Mutational analysis of a nanobody designed against a YdhG-like protein

The target is a YdhG-like domain-containing protein from Bacteroidota: MELQEIQQKLHLLLKSFVPPLRVRKESHEMFEVCGTKPVMQGKQKVDGFYFASVVPKPKDIRFYFFPIYTHPKQFETLSQAMQKCLKGKSCFHFKKMDDALINELSNMVSLGVQLYRKDNLI

The starting binder is a 118-residue nanobody: EVKLVESGGGLVQPGGSLRLSCAASGFNISHFEVGWYRQTPGKQRDLVADILDDGDTDYGDSVKGRFTISRDNTKNTVYLQMNSLKPEDTAVYYCAADSLDGRPREYWGQGTQVTVSS

The predicted pose of the binder on its target:
Amino acid sequence: MELQEIQQKLHLLLKSFVPPLRVRKESHEMFEVCGTKPVMQGKQKVDGFYFASVVPKPKDIRFYFFPIYTHPKQFETLSQAMQKCLKGKSCFHFKKMDDALINELSNMVSLGVQLYRKDNLI
Amino acid sequence: EVKLVESGGGLVQPGGSLRLSCAASGFNISHFEVGWYRQTPGKQRDLVADILDDGDTDYGDSVKGRFTISRDNTKNTVYLQMNSLKPEDTAVYYCAADSLDGRPREYWGQGTQVTVSS
């Protein structure tokens, strides 16, 4: 699967949850979604709590997924393939992608949305 | 206060060189991926070069072989050495930091103008 196709699939995945997510940025540099309720994020007042970003790079597609950072216990059982893509606490580097990874990401994003709704962020 | 400050821009003749600096304050740049971007009026911002937290680098096709990105974590600074400058390199140059534990482009600099003209 080529990098441009990976990027497009990630965009479509996130867009399938708008609503209840909201698109905050959409450019060739970055696609970003957030919640819909004004809230404090750290010490900063924001118009929606950060959820996810898709960032194309020359050698991979970066998928930033903030629910894994805010709710780490809910994401402890990632596949080995998904864990190998994870850098730091919340950024996935995708150089290739198959249907199994896409399906796992769909479940992760769905769970992230459920958690944000439970937290009253959407 | 957390910020990025670019410096080193200016006017230079074709074939000349400039060295841009991106100094971070209020956070440790060694835990970030840092990139240089450039923008001309009416166009989208383009990746020029980035440097990963492990030191790996990438470059846009139009600057590969002419520009070198580097980092000095002891000075909390990232550099862009620009050699063999061409008029089409004229742009505002921005640095940005992508947090591994937060969001991409979490911090941006104010930009520095580079003008390549005879």

The site combines a patch formed by the target's Met30, Tyr50, Ser53 and Tyr64, a loop and adjoining strand from Lys87 to Cys91, and a basic group comprising Lys57, Lys59 and Arg62. The nanobody approaches mainly through its CDR2 and CDR3 loops. Residues are numbered sequentially along each chain, without an antibody numbering scheme. All structures and binding outcomes here are computed rather than measured. Each mutant is built on, and compared with, the best design so far, called the baseline.

According to the structural model, D101Y with P104G decreases binding. In the baseline, binder Asp101 rests against target Tyr69 and Lys89 and hydrogen-bonds to the latter's backbone, while binder Pro104 lies on Met30, Ser53, Val55 and Tyr64. The mutant cannot be placed reliably, and the effects of these two CDR3 mutations cannot be separated.

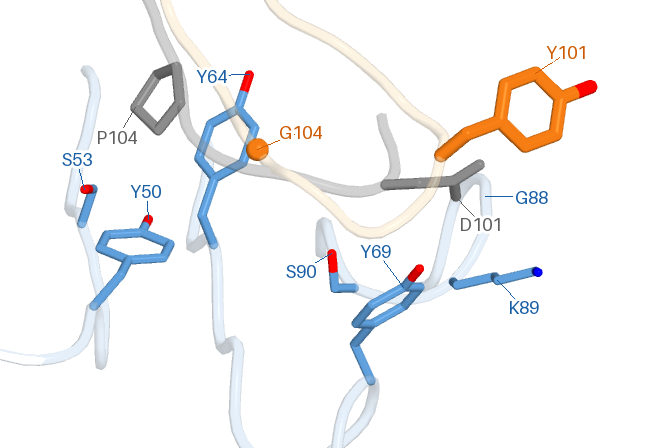
D101Y and P104G are laid onto the earlier pose near target Tyr64, Tyr69 and Lys89, with old side chains gray, new ones orange and target residues blue. In every panel, a dashed line is a polar contact in that particular model; the text goes by what most predictions agree on, which may be fewer bonds.

It seems from the prediction that N28S with S99K is highly favorable to binding, and this mutant becomes the baseline. Position 28 in CDR1 makes no persistent contact in either form. In CDR3, Ser99 only grazes target Tyr64, whereas Lys99 hydrogen-bonds to it through the backbone. The pose shifts: binder Leu52, Gly102 and Pro104 gain contacts with target Lys87, Ser90 and Tyr50, respectively, while packing against target Pro58 and a salt bridge to Lys57 disappear. The repositioning may matter more than the lysine side chain itself.

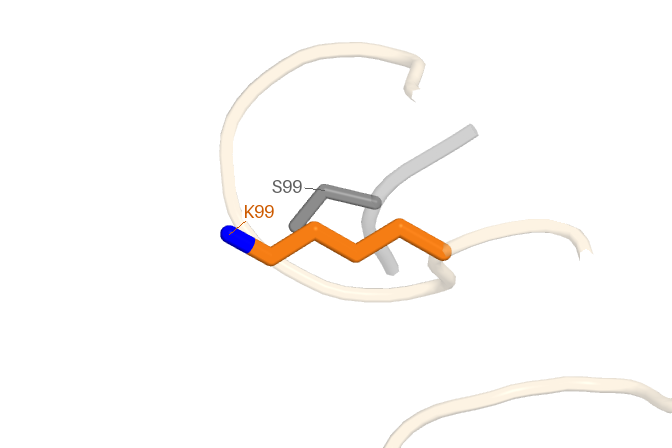
S99K is shown with no target residue close enough to be drawn.

As for P104F, the mutant is predicted to bind far more loosely. Proline's compact ring sits among target Met30, Tyr50, Ser53, Val55 and Tyr64, and phenylalanine yields no dependable pose. The aromatic ring may be too large, and the loop also loses proline's backbone restraint.

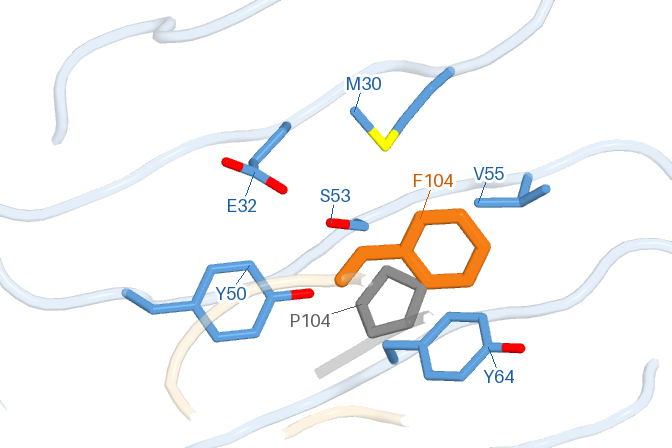
P104F is shown with target Met30, Tyr50, Ser53 and Tyr64.

The binder carrying L100K and P104W falls far below the baseline in predicted binding. Binder Leu100 normally lies against target Lys87 and Cys91, so lysine could bring like charges together, while tryptophan could crowd the proline's patch. Both explanations are tentative because the mutant's placement is uncertain.

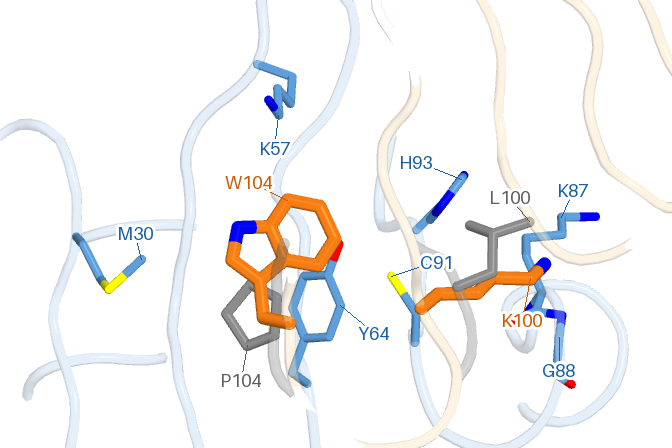
L100K and P104W are laid onto the earlier pose near target Met30, Tyr64, Lys87 and Cys91.

In the model, D50W with G102N greatly decreases binding. In CDR2, Asp50's salt bridge to target Lys59 gives way to tryptophan packing against Arg62. Binder Asn102 keeps the backbone bond to Ser90 and reaches Phe66 and Tyr69, but binder Pro104 leaves Tyr50, and binder Lys64 approaches the like-charged Lys59. The added packing apparently does not repay these costs.

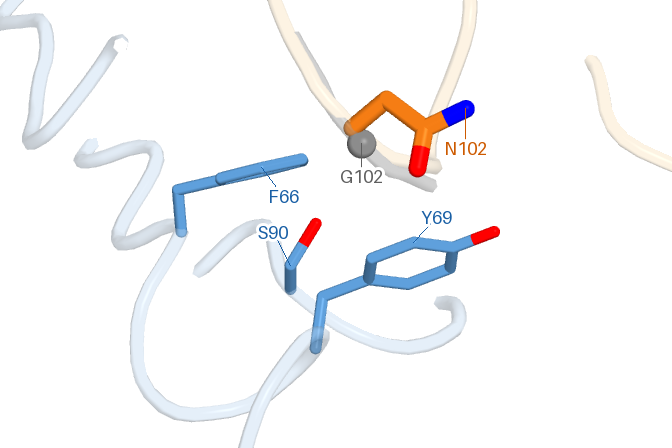
G102N is shown with target Phe66, Tyr69 and Ser90.

Placed in the baseline, G102Y with P104L appears very unfavorable to computed binding. Binder Gly102 ordinarily bonds to target Ser90 through its backbone, close to where Pro104 meets the tyrosine patch. No trustworthy pose emerges, perhaps because the shape of CDR3 depends on the unusual backbone preferences of glycine and proline.

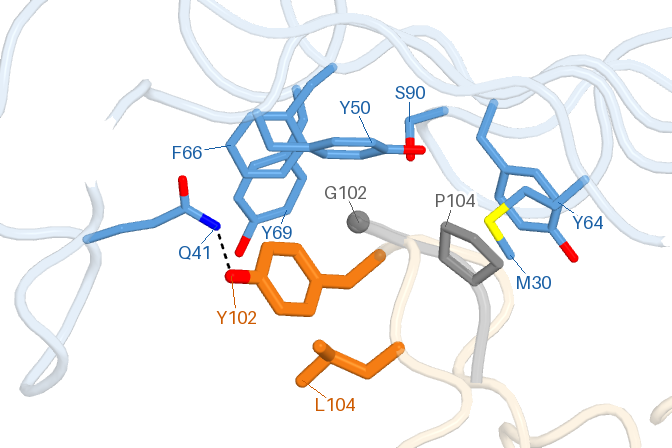
G102Y and P104L are shown with target Met30, Tyr64, Phe66, Tyr69 and Ser90.

With E33V, the nanobody is predicted to bind more tightly, and the mutation is kept. Glu33 in CDR1 forms salt bridges with target Lys59 and Arg62, whereas valine only brushes Arg62 and His93. However, binder Asp98 now pairs with Arg62, and framework Leu47 regains target Pro58. A salt bridge may thus be dispensable when another acidic residue can take over its partner.

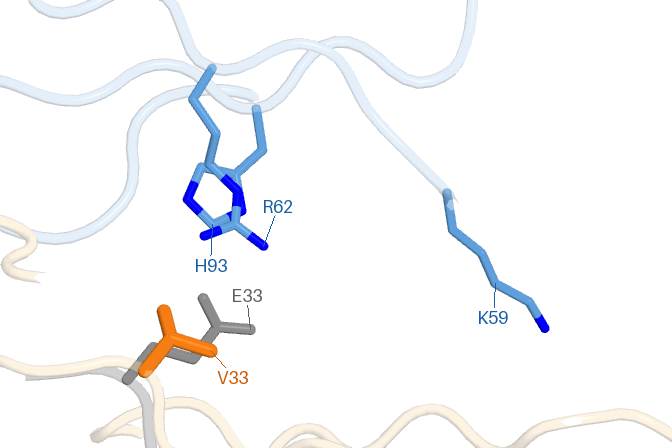
E33V is shown with target Lys59, Arg62 and His93.

The mutant carrying P104R greatly underperforms the baseline in modelled binding. Proline's fit against target Met30 and the tyrosines gives way to an unresolved pose. A long, flexible cation is plausibly ill suited to this largely uncharged patch near target Lys57.

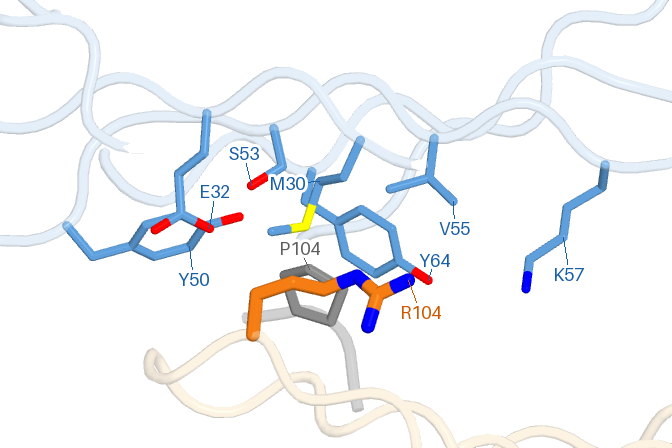
P104R is shown with target Met30, Tyr50, Lys57 and Tyr64.

According to the model, R103E increases binding, and it joins the baseline. Arg103 in CDR3 pairs with target Glu32 but also lies near the like-charged Arg24. Glutamate gives up both, stays against Tyr50 and hydrogen-bonds to Gln41. Binder Leu100 gains backbone hydrogen bonds with target Ser90 and Cys91, although Pro104 loses touch with Val55. Relief of the repulsion may let the loop settle more closely.

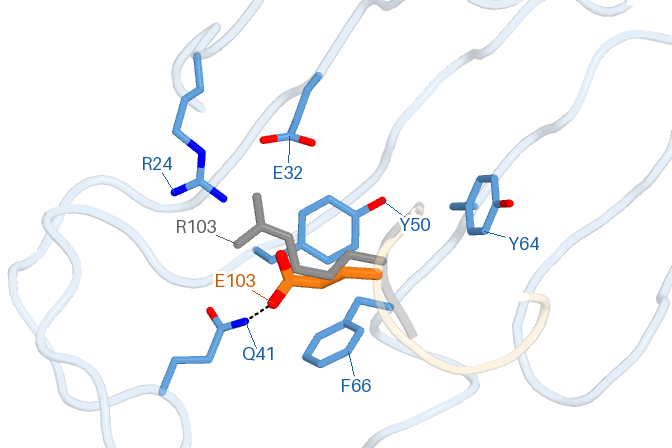
R103E is shown with target Arg24, Glu32, Gln41 and Tyr50.

P104V appears strongly unfavorable to predicted binding. Valine retains target Met30 and Tyr64 but loses Tyr50 and Ser53, and a backbone hydrogen bond from binder Leu100 to Ser90 disappears. A nonpolar side chain of similar size therefore seems insufficient to replace proline.

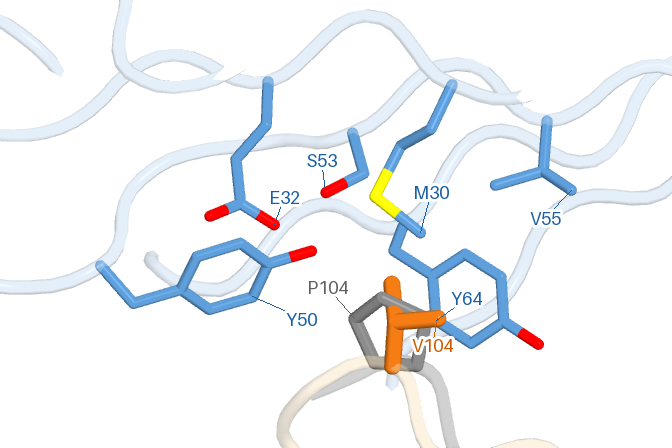
P104V is shown with target Met30, Tyr50, Ser53 and Tyr64.

For D58S with P104N, much looser binding is expected. Serine removes the charge with which CDR2's Asp58 pairs with target Lys59 and Lys95, and asparagine puts a polar amide in place of the proline ring. The model finds no reliable arrangement, and neither mutation can be blamed alone.

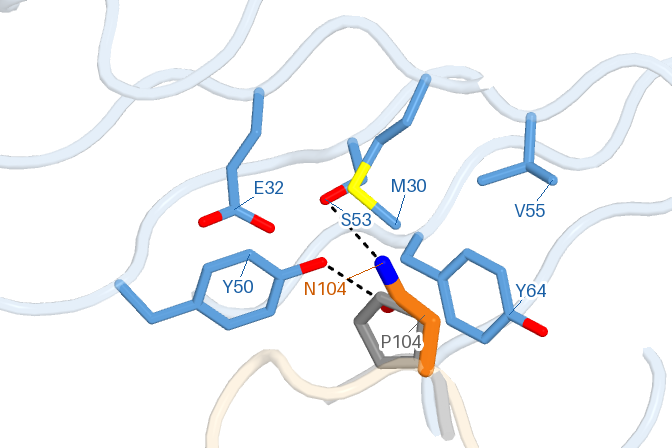
P104N is shown with target Met30, Tyr50, Ser53 and Tyr64.

The binder carrying L52I and K99S outperforms the baseline in predicted binding, and both mutations are carried forward. Local contacts hardly change: Ile52 still lies against target Lys87, and the restored Ser99 keeps the backbone bond to Tyr64, which evidently does not require lysine. Binder Asp54 and Asp56 gain salt bridges to Lys87. These may outweigh the loss of bonds from binder Asp58 and Tyr59 to target Lys59, and Asp58's new proximity to target Asp60.

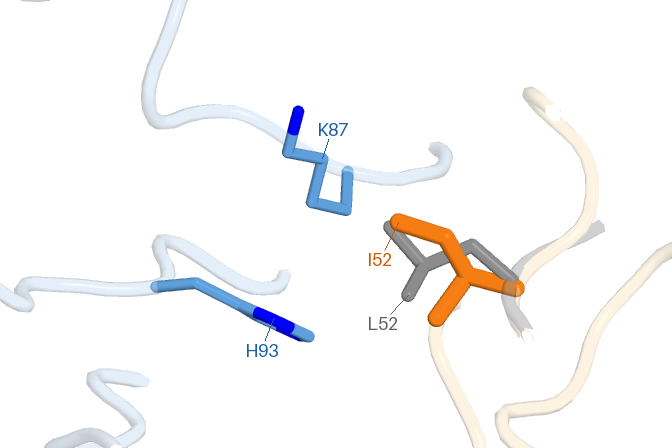
L52I is shown with target Lys87 and His93.

The model indicates that D54W with D101W sharply decreases binding. The mutations replace the aspartates that pair with target Lys87 and hydrogen-bond to the Lys89 backbone, leaving the pose undetermined. Bulky, neutral rings are probably poor substitutes beside this lysine-rich loop.

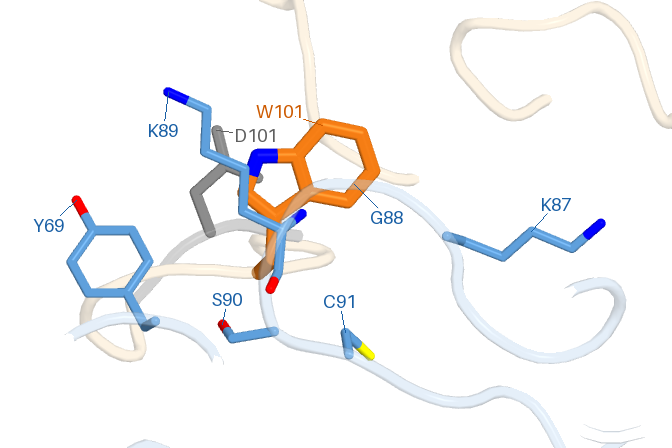
D101W is laid onto the earlier pose near target Tyr69, Lys87, Lys89 and Ser90.

Introduced into the baseline, P104I seems unfavorable to computed binding. Like valine, isoleucine keeps target Met30 and Tyr64 but misses Tyr50 and Ser53. Binder Glu103 moves from Tyr50 to Phe66, and binder Leu100 loses its backbone pairing with Lys89, again suggesting that proline organizes the surrounding loop.

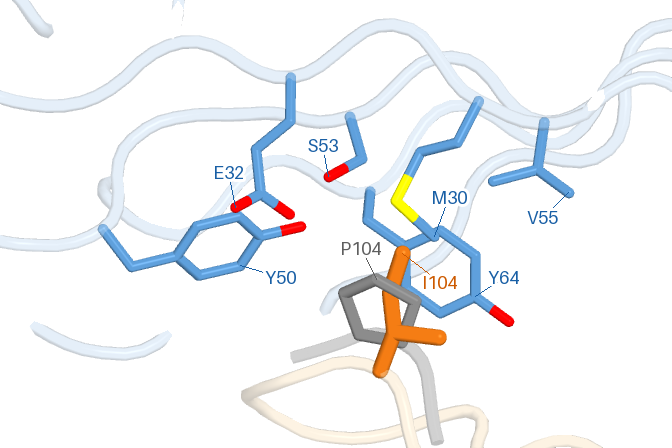
P104I is shown with target Met30, Tyr50, Ser53 and Tyr64.

In the case of S99V with G102I, predicted binding is far looser. Both positions retain their backbone hydrogen bonds, and Ile102 adds packing against target Phe66 and Tyr69. Yet binder Leu100 loses its backbone pairing with Lys89 and Ser90, and binder Asp56 separates from Lys87. As with asparagine, a side chain at 102 may reach the target helix at the expense of other contacts.

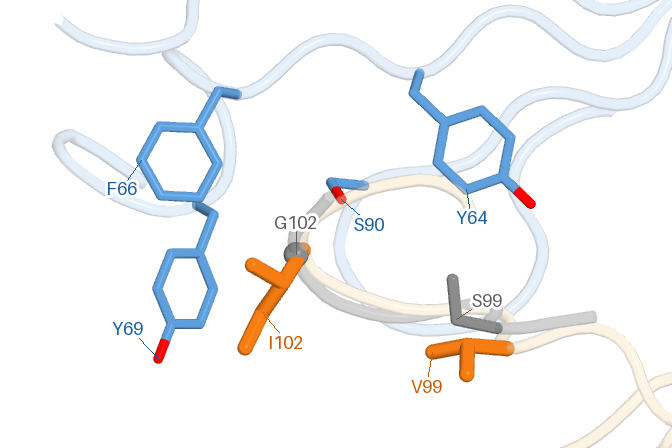
S99V and G102I are shown with target Tyr64, Phe66, Tyr69 and Ser90.

The mutant bearing D98L underperforms the baseline in modelled binding. Asp98 in CDR3 forms salt bridges with target Lys57 and Arg62, whereas leucine merely rests against Lys57. The lost charge pairing is the likely cause.

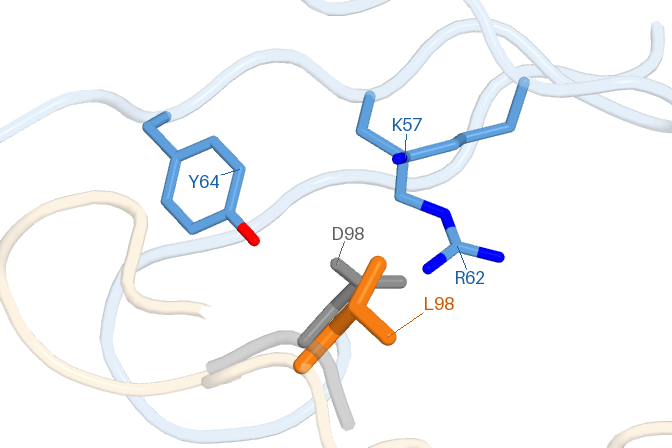
D98L is shown with target Lys57, Arg62 and Tyr64.

The best design carries N28S, E33V, L52I and R103E, with position 99 returned to serine. Its interface is modelled with confidence, and it is predicted to bind far better than the starting nanobody.

Its sequence is: EVKLVESGGGLVQPGGSLRLSCAASGFSISHFVVGWYRQTPGKQRDLVADIIDDGDTDYGDSVKGRFTISRDNTKNTVYLQMNSLKPEDTAVYYCAADSLDGEPREYWGQGTQVTVSS

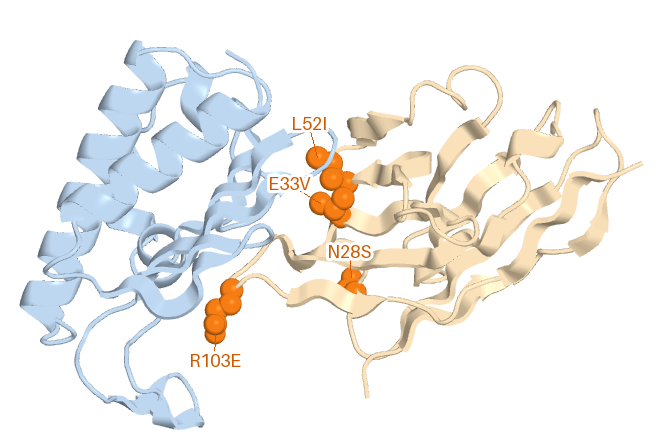
The final complex is shown with the target pale blue, the binder pale orange and side chains that differ from the start as orange spheres.

The predictions favor a binder whose CDR3 pairs its backbone with target Lys89 to Cys91 through Leu100, supported by Asp101 and Gly102, and seats Pro104 against Met30, Tyr50, Ser53 and Tyr64. Proline is the clearest preference, since aromatic, branched and basic replacements each lower predicted binding on their own. Glycine at 102 also appears preferable, although it is only ever changed alongside another residue.

Around this core, the predictions favor acidic side chains facing the target's basic ones: Asp98 for Lys57 and Arg62 and, on less direct evidence, Asp50 for Arg62, Asp54 and Asp56 for Lys87, and Asp58 for Lys95, with an aliphatic residue at 52 against Lys87. Glutamate is preferred to arginine at 103, but acidity does not help everywhere, as valine is preferred at 33. The changes to avoid are those that trade the remaining aspartates for hydrophobic bulk, or that add packing while disturbing the CDR3 backbone.